Editing a nanobody against a bacterial DUF433 domain-containing protein

The target, a bacterial DUF433 domain-containing protein: MTSALQKAEVLLQEMSIGEKAQLAKWLTDDLSYRLPGVEKTTGVCGGSACIVRTRIPVWLLVEALHSGASEAQLLLSYPSLRAEDLTNAWAYYRANKVEIDGEIVENESIEV

The starting nanobody, numbered sequentially along its chain: QVQLQESGGGLVQAGGSLRLSCTTSGFLSRRNVISWFRQAPGEEREFVGAIILFDGRTDYADSVEGRFTISRDNAKNTFYLQMNSLKTEDTAVYYCARARNYTEFYYLPSVYDVWGQGTQVTVSS

Modelled complex:
Amino acid sequence: MTSALQKAEVLLQEMSIGEKAQLAKWLTDDLSYRLPGVEKTTGVCGGSACIVRTRIPVWLLVEALHSGASEAQLLLSYPSLRAEDLTNAWAYYRANKVEIDGEIVENESIEV
Amino acid sequence: QVQLQESGGGLVQAGGSLRLSCTTSGFLSRRNVISWFRQAPGEEREFVGAIILFDGRTDYADSVEGRFTISRDNAKNTFYLQMNSLKTEDTAVYYCARARNYTEFYYLPSVYDVWGQGTQVTVSS
Repeated sequence: MTSALQKAEVLLQEMSIGEKAQLAKWLTDDLSYRLPGVEKTTGVCGGSACIVRTRIPVWLLVEALHSGASEAQLLLSYPSLRAEDLTNAWAYYRANKVEIDGEIVENESIEV
Repeated sequence: QVQLQESGGGLVQAGGSLRLSCTTSGFLSRRNVISWFRQAPGEEREFVGAIILFDGRTDYADSVEGRFTISRDNAKNTFYLQMNSLKTEDTAVYYCARARNYTEFYYLPSVYDVWGQGTQVTVSS
């Protein structure tokens, strides 16, 4: 157990249930930002989380999956993707559901 | 129902410039792609360029890259194709088109479900 983990263990013993819930949320957010194969880059996909090497946003893939597309269909429809990219996209979505669901709704809205 | 109408075509000297407009009516979403195609007599429709609405990225056919620019007005109901350094080979009917969903195959006419009526561009030598 590292020195940082030892210190964290002590703090956890002093924290309220509410503080622990907030910490869990912060840790989930921090780890999800660093999930492999997905990044947010200014000027790429409007800043949305995208599959690395591509300009394909995670929200687009998730929306397609929810609309009935299979993974095989996605790989055929987006030749730049590899199978592991989809695994990484789903992992990102599981950790960032509110973000991605919000982007799906935002991108379905009428612009004109 | 989305409808598209091109305007701004005409006769221009080689080396000149022309700006085409594509006015939209009805509803677009950020999932859409708006593209320009052109067609010379006896030929198939050729991809000119695209704008991907969810991030504003543009892409162009090699034959026009550096000379043509796609933009959108602040009211978001008109798309422009600015054509500079025109060549006689650019003579064609120009169409704007809408794909309902983003695809990496946006250079293919078959992915587009709404088309304008076209506007003639003629480049004289």

All structures and binding changes described here were computed predictions, not measurements.

Trial 1. The first edit was F54L, in the binder's CDR2, where the phenylalanine lay against target C45, P57 and W59. Owing to this edit, the complex was predicted to weaken, so the starting design remained the running best. The variant could not be placed reliably, but leucine probably covered that patch less well than a broad, flat ring.

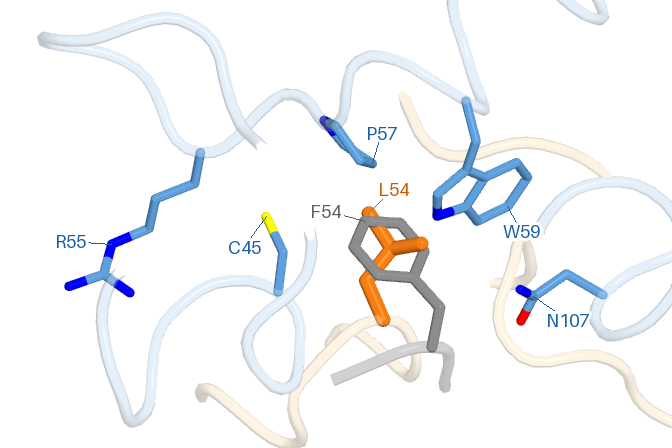
F54L near target C45, P57 and W59, with the old side chain in gray, the new one in orange and target residues in blue. Here and below, any dashes link polar atoms that lie close in one sampled model; the discussion ignores those that don't recur across predictions.

Trial 2. F54S replaced the same ring, and its contacts with target C45, P57 and W59, with a small polar side chain. Predicted binding strength was far lower than for the running best, and F54 stayed. Again no dependable pose emerged. Serine fared worse than leucine, suggesting that the cost grew as nonpolar surface was removed.

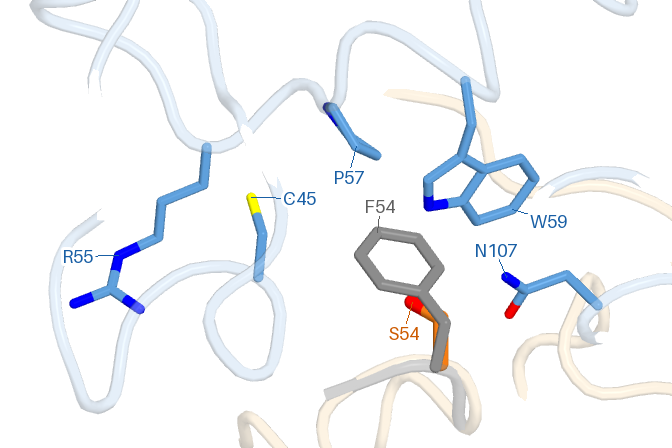
F54S laid onto the earlier design's pose, near target C45, P57 and W59.

Trial 3. L28I changed a CDR1 residue whose backbone was hydrogen-bonded to that of target E111. There was reason to expect binding neither stronger nor weaker, and L28 was retained. The isoleucine only grazed target I110, while the backbone bond and the salt bridge from binder framework R72 to target E111 both disappeared. Apparently neither link was essential.

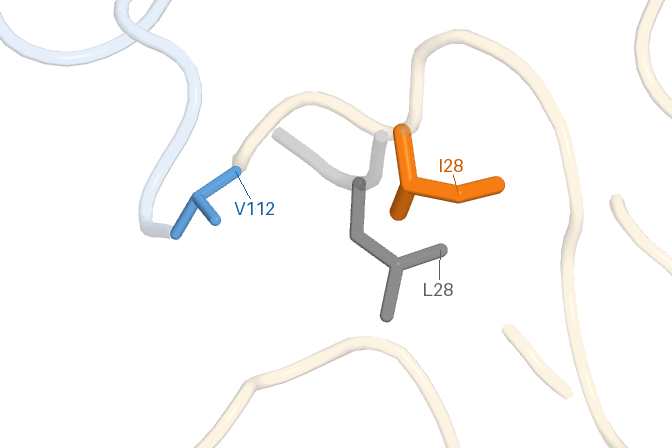
L28I beside target V112.

Trial 4. Next door, F27L replaced a ring that rested on target I110 and V112. Taken on its own, the edit appeared about neutral for predicted binding and was set aside. Leucine kept the I110 contact but lost V112, and binder R72 lost its bridge to target E111. A smaller hydrophobic group seemed sufficient beside the target's tail.

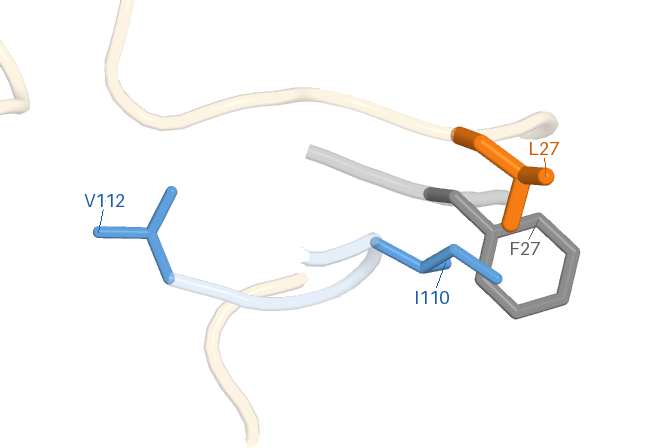
F27L with target I110 and V112.

Trial 5. In CDR3, Y102N replaced a tyrosine that packed against target L60 and Y78 and made a backbone hydrogen bond to Y78. Owing to this edit, the modelled complex weakened greatly, and Y102 stayed. No trustworthy pose was available to inspect, but a short, polar asparagine presumably could not reproduce the ring's packing.

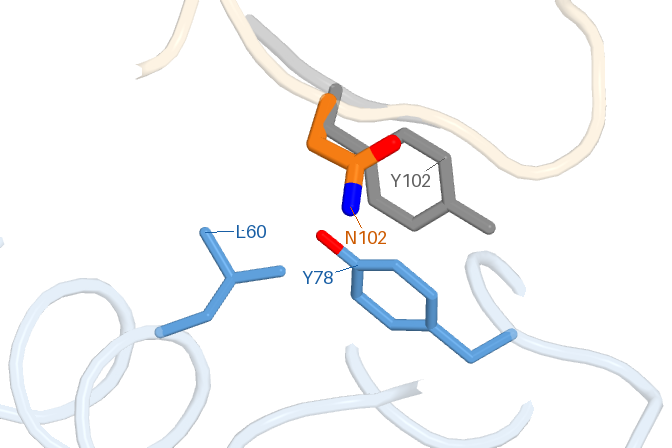
Y102N superimposed on the earlier design's pose, with target L60 and Y78.

Trial 6. G26V added a side chain at a CDR1 position with no consistent target contact. Computed binding strength seemed level with the running best, which was left unchanged. Valine brushed target I110, and binder L28 lost its backbone bond to target E111. This position probably lay too near the rim to contribute much.

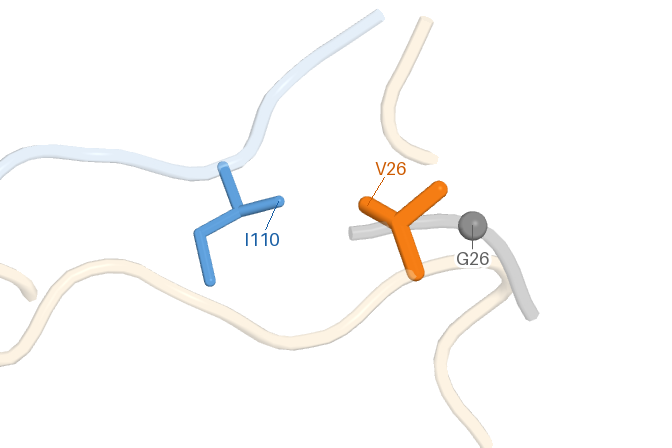
G26V next to target I110.

Trial 7. F105L changed the CDR3 phenylalanine that sat against target P79. There was reason to expect much stronger binding, and the variant became the running best. Leucine still met P79, while its binder neighbor E104 gained a backbone-to-backbone hydrogen bond with target S77. The smaller side chain may have let the loop settle closer without giving up its hydrophobic contact.

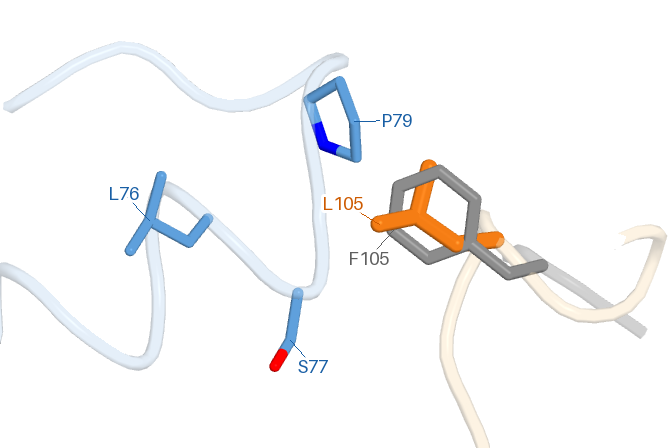
F105L with target L76, S77 and P79.

Trial 8. E104M replaced that neighboring glutamate, which, besides its bond to target S77, packed against target Y78 and P79 and hydrogen-bonded to the backbone and side chain of S80. Taken on its own, the edit appeared to disfavor predicted binding heavily, and it was dropped. The pose was uncertain, but methionine has no carboxylate, so loss of the bonds to S80 was a likely cause.

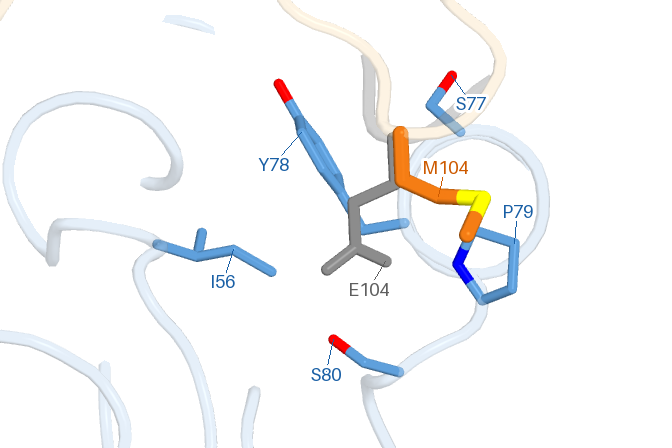
E104M laid onto the earlier design's pose, among target I56, S77, Y78, P79 and S80.

Trial 9. L105Y put a tyrosine where the new leucine touched target P79. Owing to this edit, the complex was predicted to weaken, and L105 was kept. Tyrosine contacted target S77 and P79, and binder S29 gained a hydrogen bond to the backbone of target N107. However, binder E104 lost its backbone bond to S77, and binder R30 its salt bridge to target E111. Like phenylalanine, tyrosine may have been too bulky for the loop to sit snugly.

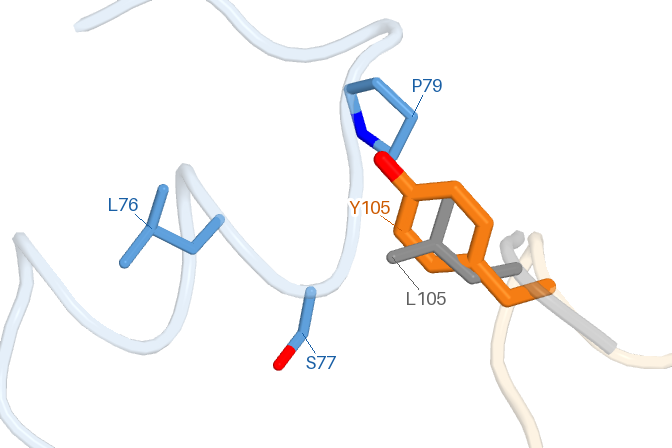
L105Y with target L76, S77 and P79.

Trial 10. Back in CDR1, R30Y replaced an arginine that touched target N107 and E111, hydrogen-bonding to the first and forming a salt bridge with the second. Predicted binding strength seemed on a par with the running best, so R30 remained. Tyrosine leaned on target N107 and I110 and bonded to N107 backbone to backbone. Binder L28 and R72 lost their links to E111, and binder R31 its packing against target E108. Gains and losses may have cancelled.

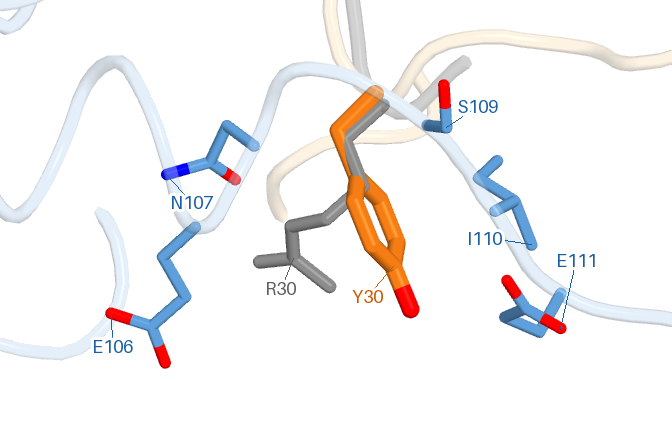
R30Y beside target N107, I110 and E111.

Trial 11. N101V altered a CDR3 asparagine that had no steady hold on the target. There was reason to expect stronger binding, and the edit joined F105L in the running best. Valine made only glancing contact with target L60 and Y78, too little to explain the gain fully. It may have extended the nonpolar surface beside binder Y102 or steadied the loop.

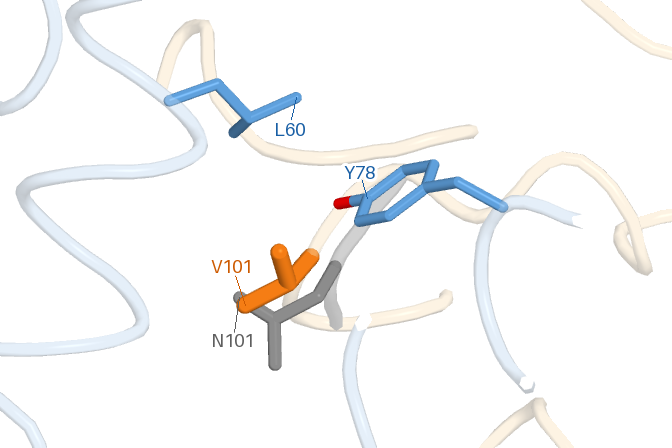
N101V near target L60 and Y78.

Trial 12. R57E reversed the charge of a CDR2 arginine that lay against target R55, positive beside positive. Taken on its own, the edit appeared to leave predicted binding about the same, and it was not adopted. The glutamate packed against R55 and formed a salt bridge with it, and binder D55 gained one too. These contacts did not explain the flat result, though crowding two carboxylates together may have offset the attraction.

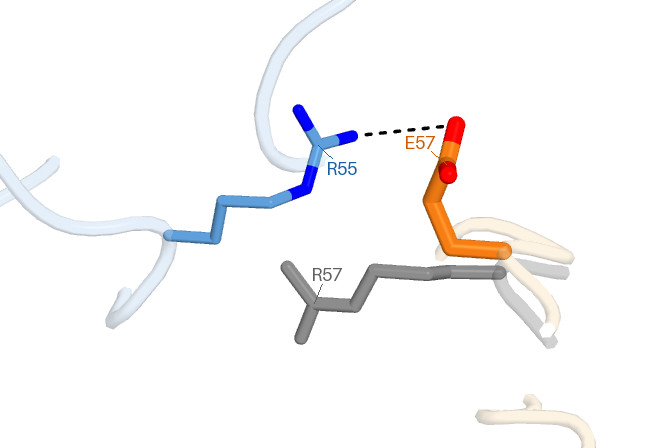
R57E beside target R55.

Trial 13. R57H replaced the same arginine, still against target R55, with a mostly uncharged ring. Owing to this edit, the modelled complex strengthened, and the variant became the running best. Histidine kept the packing, while binder D55 gained a salt bridge to target R55 and a hydrogen bond to the backbone of target C45. Binder R31 stopped packing against target E63. Glutamate had also removed the repulsion, so histidine's advantage may have been doing so without adding a negative charge beside D55.

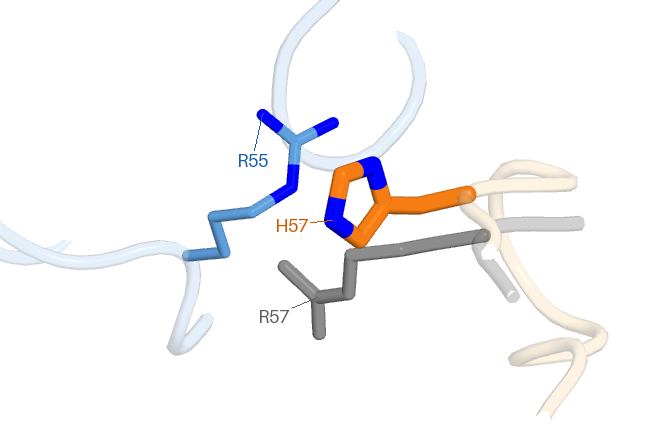
R57H beside target R55.

Trial 14. R31Y replaced a CDR1 arginine that lay along target W59 and E108 and formed salt bridges with target E63 and E108. Computed binding strength seemed lower than for the running best, and R31 stayed. Tyrosine touched target W59, L60, E63 and E108 and hydrogen-bonded to E108. Broader packing apparently could not compensate for losing a positive charge beside these glutamates.

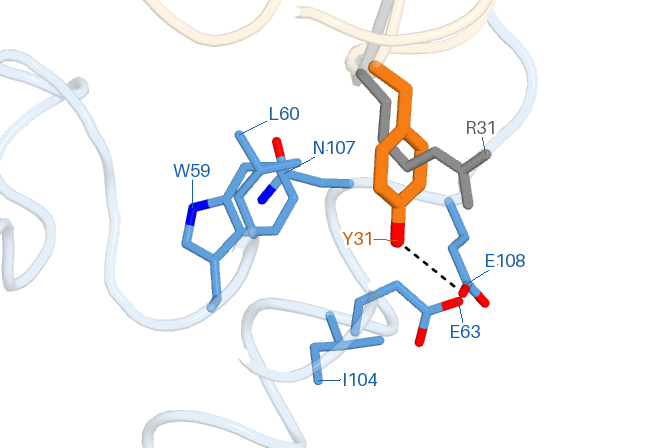
R31Y among target W59, L60, E63 and E108.

Trial 15. E104H returned to the CDR3 glutamate, which now contacted target I56, Y78 and P79 and hydrogen-bonded to target S77 and S80. There was reason to expect far weaker binding, and the edit was discarded. No reliable pose was obtained. Since a polar ring had failed to substitute, as had methionine, the site probably depended on glutamate's shape and hydrogen-bond acceptors.

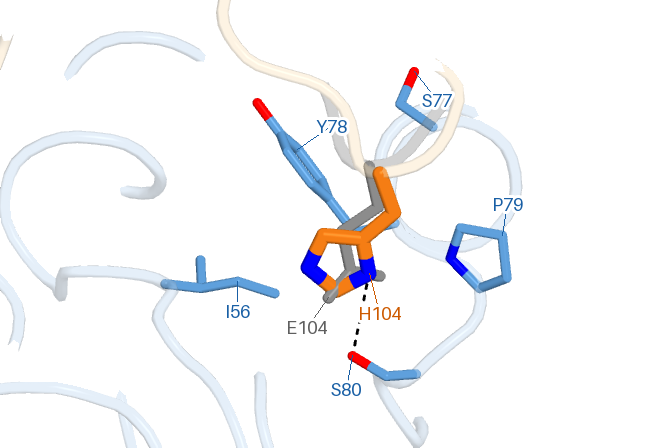
E104H superimposed on the earlier design's pose, among target I56, S77, Y78, P79 and S80.

Trial 16. F27M put a flexible side chain in place of the CDR1 ring resting on target I110. Taken on its own, the edit appeared roughly neutral in the prediction, and F27 remained. Methionine touched target I110 and E111, and binder S29 bonded to the backbone of target N107. Binder L28 and R72 lost their links to E111, and binder R31 its bridge to target E108. Contacts around the target's tail again seemed interchangeable.

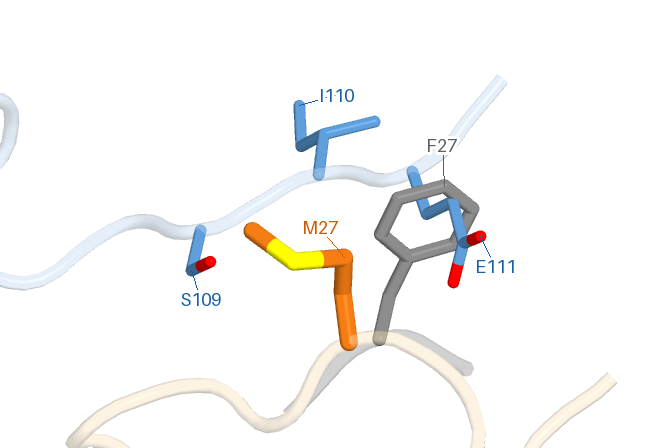
F27M with target S109, I110 and E111.

The best design overall carried R57H + N101V + F105L. Its interface was modelled with confidence, and it was predicted to bind far better than the start.

Its sequence: QVQLQESGGGLVQAGGSLRLSCTTSGFLSRRNVISWFRQAPGEEREFVGAIILFDGHTDYADSVEGRFTISRDNAKNTFYLQMNSLKTEDTAVYYCARARVYTELYYLPSVYDVWGQGTQVTVSS

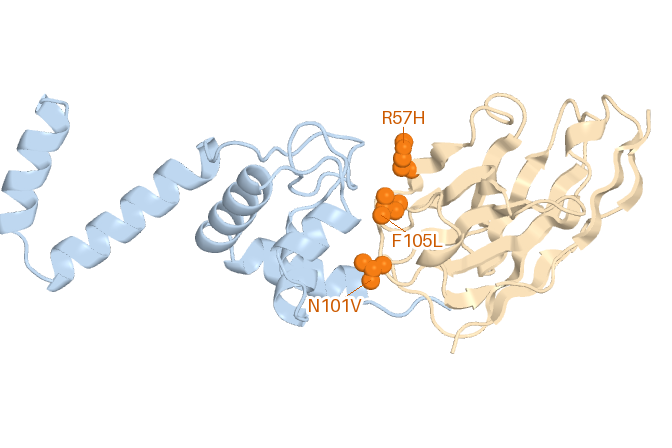
The whole final complex, with the target in pale blue, the binder in pale orange and the side chains that differ from the start as orange spheres.

Against this target, the predictions favored three binder anchors: an aromatic F54 against target C45, P57 and W59, an aromatic Y102 against target L60 and Y78, and the carboxylate of E104 at target S80. Around them, they preferred a leucine at binder position 105 against target P79 and a small hydrophobic valine at 101. They also favored a positive binder R31 facing target E63 and E108, and a mostly neutral binder H57, with D55 alongside, facing target R55.

The changes to avoid, by the same predictions, were shrinking the binder's rings at 54 and 102, replacing E104, trading R31's charge for packing, and placing an aromatic ring at 105. Binder positions 26, 27, 28 and 30 tolerated the edits tried but offered no predicted gain, and an added salt bridge or wider contact did not by itself mean stronger predicted binding.